# Recognizing a Helical Secretion Target: A Minibinder Case Study

The target is a WXG100 family type VII secretion target from Nocardia huaxiensis, and the sequence used may be one domain of it. WXG100 proteins are typically small, helical and exported by type VII secretion systems. Every statement about binding here, like every structure, comes from computation; nothing has been measured.

Target sequence: MDLATVGKWNDTHLGSYVELLRARRRSLTEVLKTVKTKSELTGWTGAAGDSGRQRFTTLINSLTSDIAILDEVTRRWGDYPTQLAQIKKDHKDLLEFLSGHGATIDDSGQVAEPAPSNVNVDEIEQQAKAIILLADDIDNNAAATMRIVAEGTLI

The site is mostly helical. One part, running from H13 to L21, offers leucines and the aromatic Y17. A second, from S62 to L84, adds I69, L70, V73, W77 and Y80. A third, from D136 to E151, mixes small residues such as A142, A143 and A150 with the charged D136, D139, R147 and E151. Loop residues W9 to T12 and G152 to L154 lie at the edges. The surface is therefore largely greasy, with charge and hydrogen-bonding groups around it.

The binder is an 89-residue minibinder.

Starting design: MFFRAMIIALETLEKKVEEIKNGNNSEARIRRLLLIIQFFKQFFIMILSDDDDDDDDDDDDDDDEMKKLLEKLQELEEEVEKELEKVQQ

Folding the sequences together gives this model.
């Protein structure tokens, strides 16, 4: 993870994606309620009732599983749009400050020497490091979330 | 952004698809895998949908690699759809 990679991050659609996941969760929750209600109203009796019960149970379990996946992803990713927007803003503000003072920073977060005497190099490099570390943490957490979803271990 | 997450998801999904192709699977398990693949396809498309102009970062190699990941995911979707058709017969 470096400042060049943060500069390339596109965060413009992530908020919309998270809202799409929340809407899908709500839709599946309503479907689950309908399926449960229809299952209860059917009055499962006899051999035909046993087969119908099993089919509804399978569907209920599948819907419950899908909802749990959406819950976990939206829970883990819910703050990412705000966090990414703040990282992009902090990165932009850092670069604009340095440009306005005739200083430059490399991709690793080190200020190029010689630096202007009115620039606190230690403070700037600490700010750059904080941006890189937070971005790396989000990337690692997103990867861990995706592994869990793809494995289906939430169910 | 999220490139590592996309690679891990794709590798995991490839493994799951091979298990489906080599096993005796219920329709429910195959449909669940298909839904997970479609979830990731929407995510990959969102990541790649920055197509509207000049904020091109001059890093075309990364975009090409991400497009290849989406193509692989679409291939997995097709394979799972074929497996689903087999159990519905």
């Amino acid at each position: 993870m470096d400042l060049a990679t943060v500069g390339k991050w596109n965060d413009t659609h992530l908020g919309s994606y998270v809202e799409l996941l929340r809407a899908r969760r709500r839709s599946l929750t309503e479907v689950l309620k309908t399926v449960k209600t229809k299952s209860e109203l059917t009055g499962w009796t006899g051999a035909a009732g046993d087969s119908g019960r099993q089919r509804f149970t399978t569907l209920i379990n599948s819907l419950t599983s899908d909802i749990a996946i959406l819950d976990e992803v939206t829970r883990r990713w819910g703050d990412y749009p705000t966090q990414l927007a703040q990282i992009k803003k902090d990165h932009k503000d850092l670069l604009e400050f340095l440009s306005g003072h005739g200083a430059t920073i490399d991709d690793s977060g080190q200020v190029a020497e010689p630096a202007p005497s009115n620039v606190n190099v230690d403070e700037i490099e600490q700010q750059a490091k904080a941006i890189i570390l937070l971005a790396d943490d989000i990337d690692n957490n997103a990867a861990a979330t995706m592994r869990i979803v793809a494995e289906g271990t939430l169910i | 952004m999220f490139f590592r997450a996309m690679i891990i998801a794709l590798e995991t999904l490839e493994k799951k698809v091979e298990e489906i192709k080599n096993g005796n699977n219920s329709e429910a398990r195959i449909r669940r895998l298909l839904l997970i693949i479609q979830f990731f396809k929407q995510f990959f498309i969102m990541i790649l949908s920055d197509d509207d102009d000049d904020d091109d970062d001059d890093d075309d190699d990364d975009d090409d690699e991400m497009k290849k990941l989406l193509e692989k995911l679409q291939e997995l979707e097709e394979e799972v759809e074929k497996e689903l058709e087999k159990v519905q017969q």

Its first helix sets R4, A5, I8, T12, L13 and K16 against the target's D136 to E151 region. Its second helix presents R32, I36, F39, F40, F43 and M46, mainly to hydrophobic and aromatic target residues. The binder's M1 and F2, just before the first helix, reach W9, L14, L84 and A142. This design is the first baseline; each candidate below is compared with the best design so far.

## 1. T12->Y

The first candidate carries the mutation T12->Y in the binder's first helix. It is a poorer predicted binder than the baseline, which stays unchanged. In the baseline, T12 rests against the target's A150 and E151. The model gives Y12 no dependable placement, so no replacement contact can be named. A likely reason is size: tyrosine is far bulkier than threonine, and the small residue may suit this spot beside A150 better.

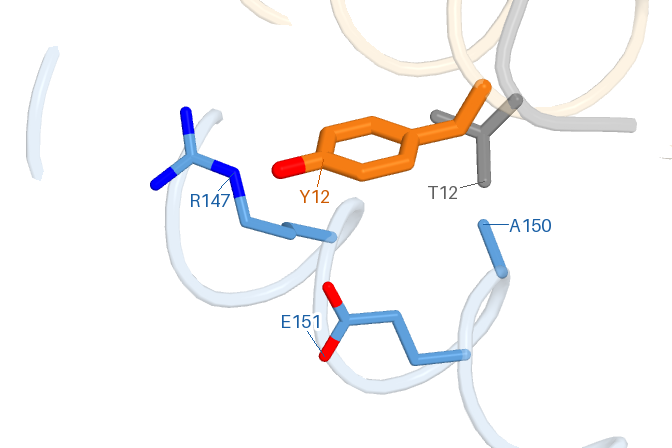
Close-up of T12->Y, with the old side chain in gray, the new one in orange and the target's R147, A150 and E151 in blue. In every panel, a dashed line is a polar contact in that particular model; the text follows the consensus of the predictions, so the two can differ.

## 2. F43->T

Here the mutation is F43->T, in the binder's second helix. The candidate outperforms the baseline in silico and replaces it, so T43 is carried forward. F43 packs against the target's Y17, W77 and M146. T43 gives up M146 but keeps W77 and forms a hydrogen bond to Y17. Elsewhere, the binder's A5 gains A142, A9 gains M146 and L35 gains S62. The exchange probably works because threonine offers a polar group to the tyrosine's hydroxyl, which phenylalanine cannot do, while remaining small enough to sit beside W77.

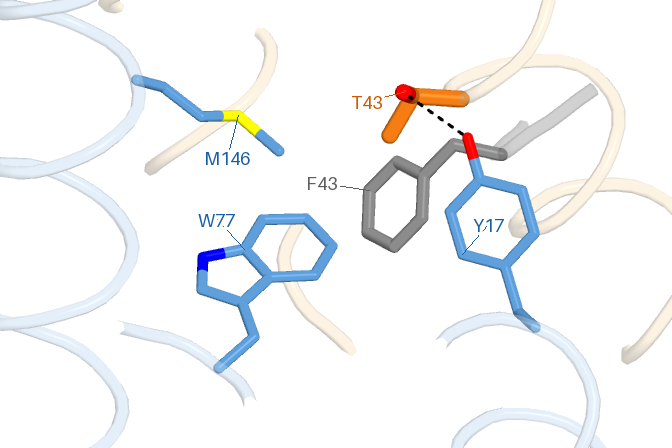
Close-up of F43->T with the target's Y17, W77 and M146.

## 3. L35->I

This candidate makes the mutation L35->I, also in the second helix. The calculation favors it over the baseline, and I35 joins T43 in the new baseline. The listed contact does not change: both leucine and isoleucine pack against the target's S62. The two side chains are equally greasy and differ only in shape, so the contacts do not explain the gain.

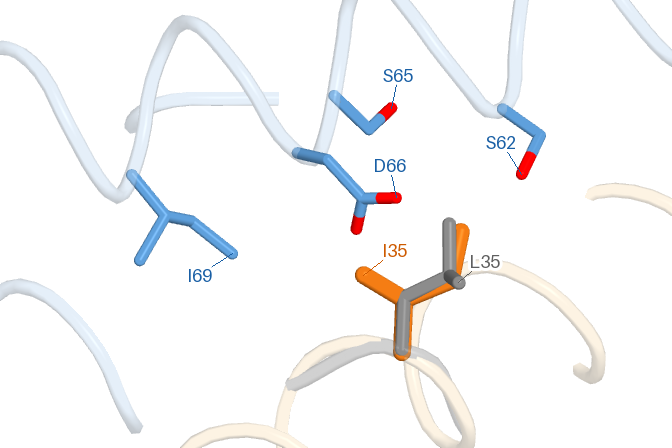
Close-up of L35->I with the target's S62, S65, D66 and I69.

## 4. I8->E/Q42->D

Two mutations arrive together: I8->E in the first helix and Q42->D in the second. The pair is a much poorer predicted binder, and the baseline is kept. I8 packs on the target's R147, whereas E8 finds no steady partner, despite its charge being opposite to arginine's. Q42 only grazes Y17; D42 packs on L20 and forms a salt bridge with R24. The whole pose also shifts: the binder's M1 loses W9 and L84, and F2 trades L14 for M146. The new salt bridge evidently does not offset the rest, but this candidate cannot show which mutation does the harm.

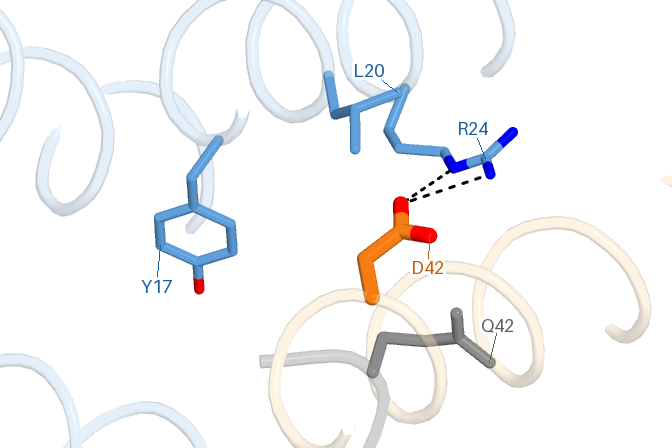
Close-up of Q42->D with the target's Y17, L20 and R24.

## 5. F2->N

The mutation F2->N changes the loop just before the first helix. It is expected to reduce affinity severely, so the baseline stands. F2 lies against the target's L14, Y80 and A142, a greasy and partly aromatic setting. N2 has no reliable position in the model. Asparagine is smaller and polar, and probably cannot repay the loss of a large aromatic side chain among such neighbors.

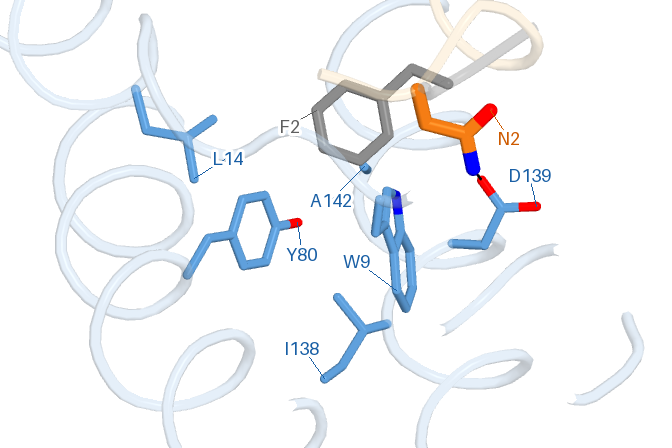
Close-up of F2->N with the target's W9, L14, Y80, I138, D139 and A142.

## 6. I8->E/D50->G

This candidate pairs I8->E with D50->G, which lies in the loop after the second helix. The calculation strongly disfavors it, and neither mutation is kept. I8 again starts out packed on the target's R147, and E8 cannot be placed with confidence. D50 has more to lose: its backbone hydrogen-bonds to N10, while its side chain hydrogen-bonds to the backbone of H13 and packs on that residue. G50 has no side chain to make the latter contacts, and its position is uncertain too. Either change could contribute to the result, and the pair does not separate them.

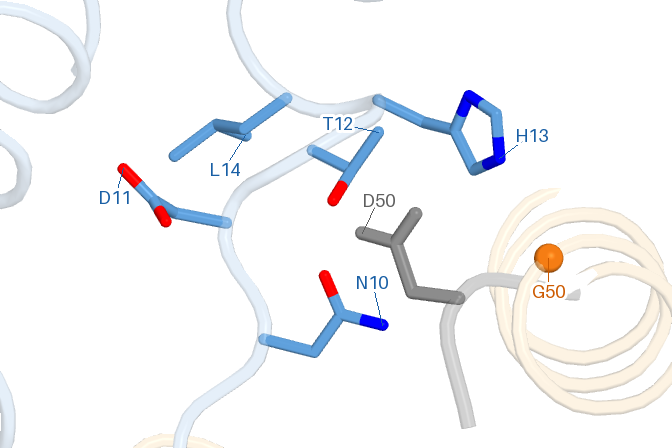
Close-up of D50->G, laid onto the baseline's pose, with the target's N10, D11, T12, H13 and L14.

## 7. T12->W

Position 12 changes again, this time by T12->W. The candidate underperforms in silico by a wide margin, and T12 remains in the baseline. The residue being replaced packs on the target's A150 and E151; the tryptophan has no settled pose. As with tyrosine at this position, the likeliest difficulty is bulk, since both aromatic replacements are much larger than threonine.

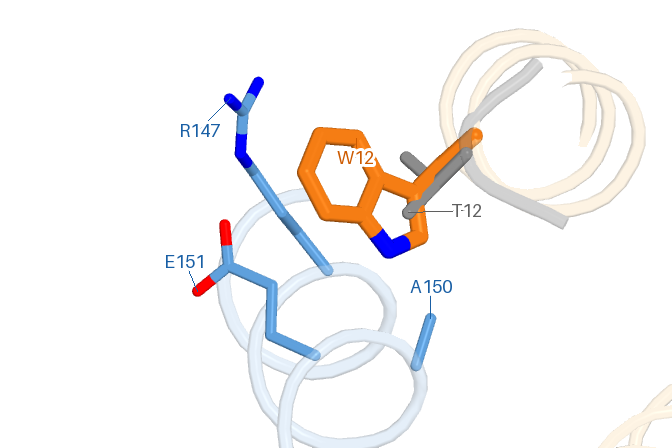
Close-up of T12->W with the target's R147, A150 and E151.

## 8. I8->L/F40->I

Two hydrophobic exchanges are combined: I8->L in the first helix and F40->I in the second. Together they make a better predicted binder, and both enter the baseline alongside T43 and I35. I8 packs on the target's R147, while L8 packs on A143 instead. F40 touches M146, V149 and A150; the smaller I40 keeps the last two. Nearby, the binder's F2 gains I138, R4 gains A143 and F44 takes up a contact with M146. There are losses as well: M1 leaves L84, I35 leaves S62 and I36 leaves I155. One possible reading is that trimming position 40 lets the neighboring residues settle, but the benefit belongs to the pair as tested.

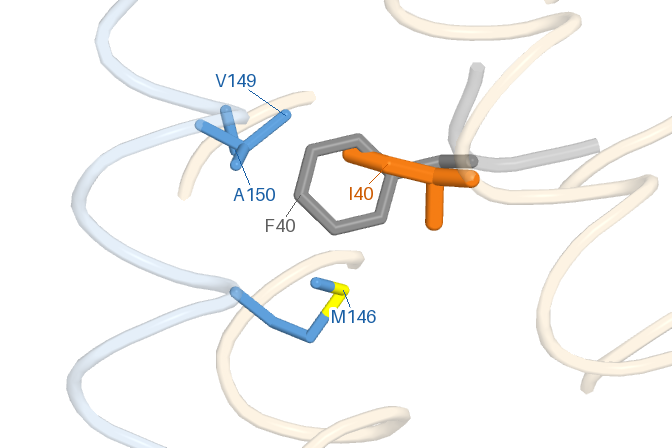
Close-up of F40->I with the target's M146, V149 and A150.

## 9. F2->N

The mutation F2->N is now tried on the updated baseline. It is again a far poorer predicted binder, and F2 stays. In this baseline the phenylalanine has a fuller set of neighbors: the target's L14, W77, Y80, I138 and A142. N2 once more lacks a trustworthy pose. The same inference holds as before, that a small polar side chain is a weak substitute for an aromatic one in a hydrophobic pocket.

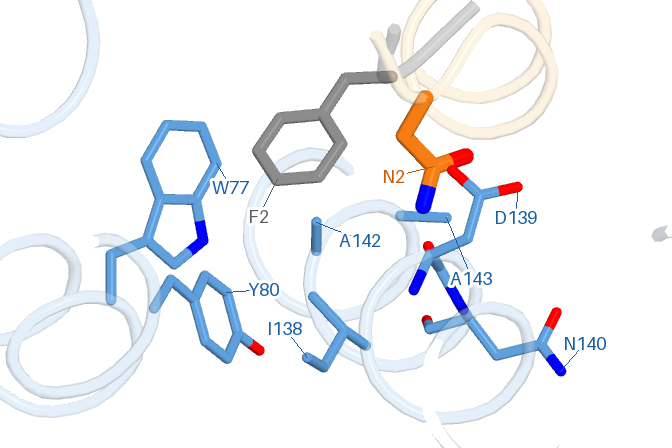
Close-up of F2->N, laid onto the baseline's pose, with the target's W77, Y80, I138, D139, N140, A142 and A143.

## 10. I40->L

At position 40 in the second helix, the mutation is I40->L. Its predicted binding is about level with the baseline's, so I40 is retained. Isoleucine and leucine both pack on the target's V149 and A150. Around them, the binder's R31 gains T58 and I35 gains S62 and S65, while F2 loses L14, R4 loses A143 and I47 loses L14. The two side chains are alike in size and greasiness, which fits the near-equal result.

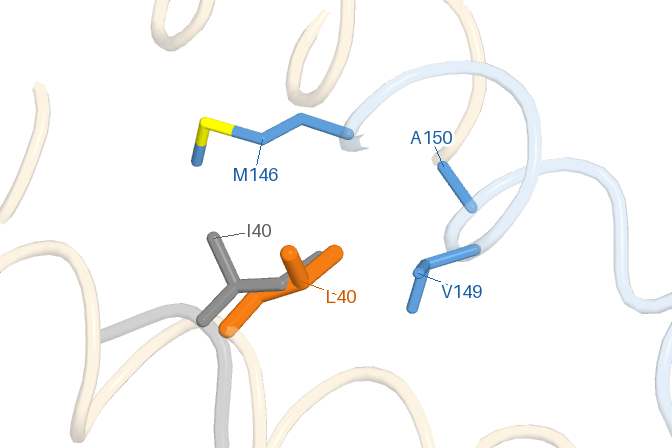
Close-up of I40->L with the target's M146, V149 and A150.

## 11. A28->Q

The mutation A28->Q falls in the second helix, at a position with no steady target contact. The calculation sees essentially no difference from the baseline, and A28 is kept. Q28 is longer and polar, yet it does little more than brush the target's N61. The binder's I36 also picks up I155. With so little contact before or after, a neutral outcome is unsurprising.

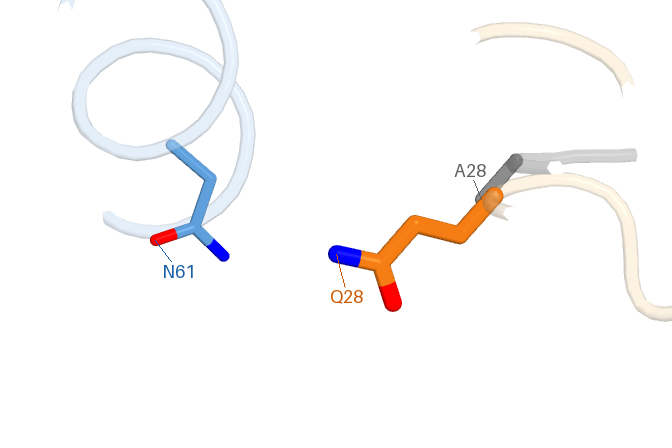
Close-up of A28->Q with the target's N61.

## 12. R4->L

This candidate replaces a charged residue of the first helix through R4->L. It is expected to reduce affinity drastically, and the baseline is unchanged. R4 forms salt bridges with the target's D136 and D139, hydrogen-bonds to N140, and packs on D139 and A143. L4 cannot be placed confidently. Leucine carries no charge and cannot hydrogen-bond through its side chain, so the loss of these polar interactions is the probable cause.

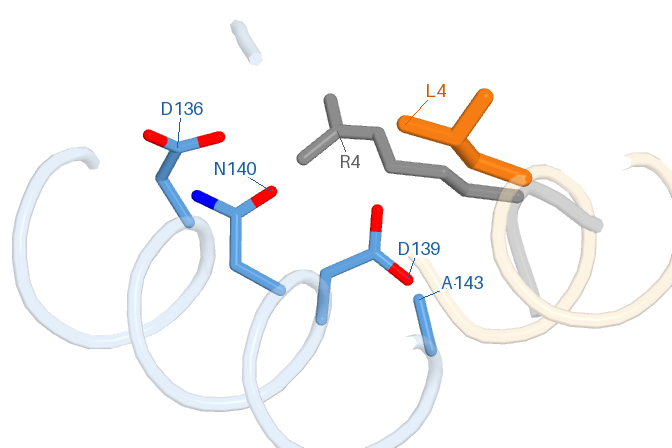
Close-up of R4->L, laid onto the baseline's pose, with the target's D136, D139, N140 and A143.

## 13. A5->L

The neighboring mutation, A5->L, puts a larger hydrophobic side chain in the first helix. The calculation disfavors it heavily, and A5 remains. Alanine sits against the target's A143 and M146, while L5 has no dependable pose. Because both residues are hydrophobic, size is the more likely issue: this part of the interface may have little room for anything beyond alanine.

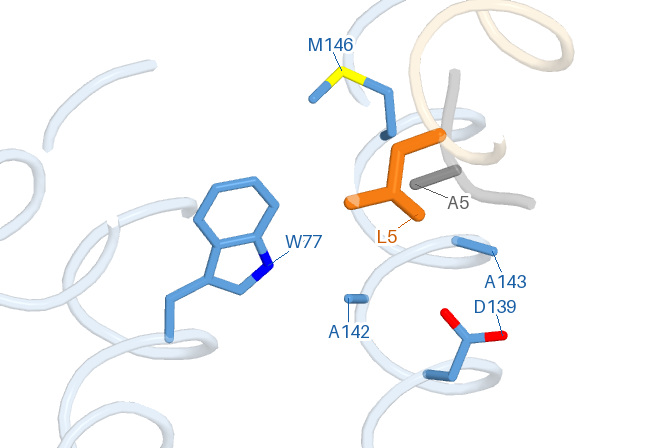
Close-up of A5->L with the target's W77, D139, A142, A143 and M146.

## 14. M1->F

At the start of the chain, the mutation is M1->F. This candidate is a far poorer predicted binder, so M1 is kept. M1 packs on the target's W9, N10 and D11. F1 holds on to W9 and adds Y80, L84, I138 and A142, a longer list of contacts. But the binder's F2 loses Y80 and I138, two of the residues F1 now occupies. The new aromatic probably competes with F2 for the same hydrophobic surface.

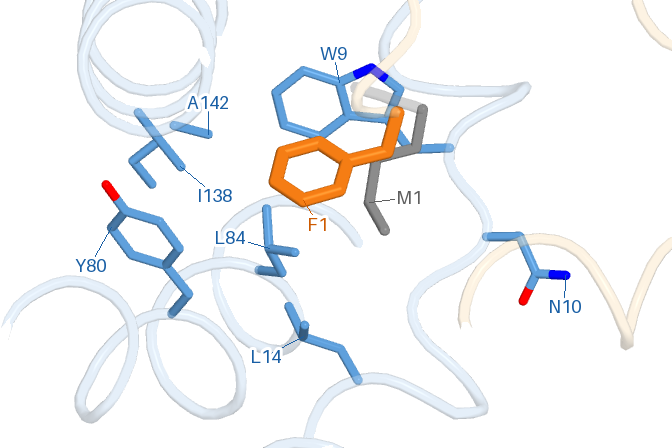
Close-up of M1->F with the target's W9, N10, L14, Y80, L84, I138 and A142.

## 15. S49->G

The mutation S49->G lies in the loop after the second helix. It performs about as well as the baseline in silico, and S49 stays. The serine's backbone hydrogen-bonds to the target's H13; G49 makes only slight contact there. The binder's M1 gains L84 and I47 loses Y17. Since the original bond comes from the backbone, the serine side chain may matter little, which would fit the small effect.

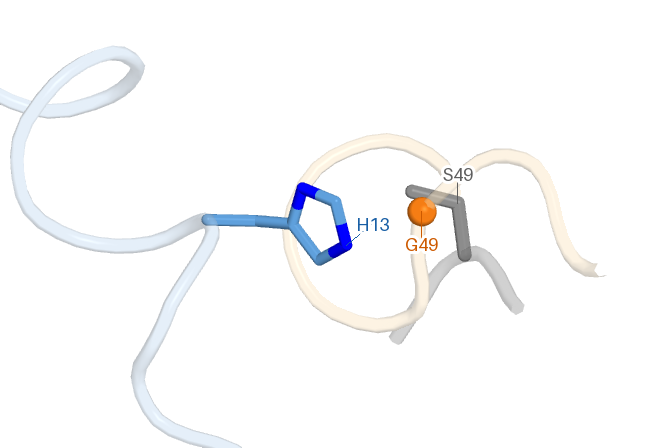
Close-up of S49->G with the target's H13.

## The resulting design

The best design overall is the baseline that emerged from I8->L/F40->I. It differs from the starting design by I8->L, L35->I, F40->I and F43->T, and it is a far better predicted binder than that design, with a confidently modelled interface.

Final sequence: MFFRAMILALETLEKKVEEIKNGNNSEARIRRLLIIIQFIKQTFIMILSDDDDDDDDDDDDDDDEMKKLLEKLQELEEEVEKELEKVQQ

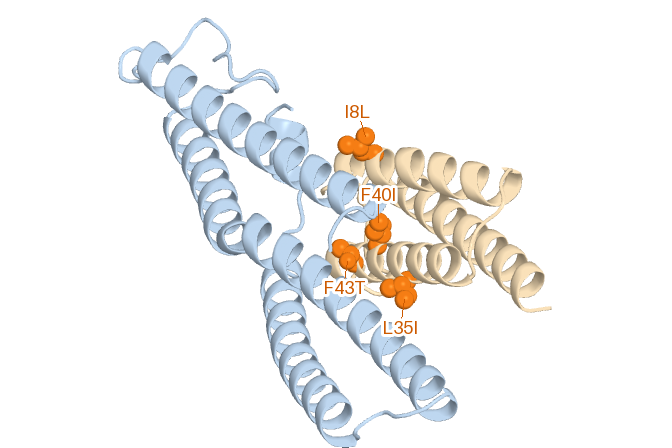
The whole final complex, with the target in pale blue, the binder in pale orange and the side chains that differ from the starting design as orange spheres.

## What this target wants from a binder

The predictions favor a large aromatic side chain at position 2, where F2 meets the target's L14, W77, Y80, I138 and A142. Asparagine fails there in two different baselines, and a phenylalanine next door at position 1 appears to disturb the arrangement. Position 4 calls for positive charge opposite D136 and D139, and leucine is no substitute.

Along the first helix, small residues are preferred where it runs close to the target: alanine at 5, beside A143 and M146, and threonine at 12, beside A150 and E151. Leucine at 5 and tyrosine or tryptophan at 12 are all disfavored. Position 8 appears to suit a hydrophobic residue. Glutamate there appears only in poor candidates, but always with a second mutation, so its own cost remains uncertain.

On the second helix, position 40 accepts isoleucine or leucine against V149 and A150, though the advantage over phenylalanine was seen only together with I8->L. Threonine at 43 is favored for pairing a hydrogen bond to Y17 with contact to W77. Isoleucine at 35 is preferred to leucine, for reasons the contacts leave open. Positions 28 and 49 tolerate the changes tried and offer little leverage.

The broad advice is to match the greasy center with well-fitted hydrophobic side chains, answer the acidic residues with positive charge, and avoid adding bulk where the helices already sit close. A longer contact list is not a reliable guide by itself, as M1->F and Q42->D both show.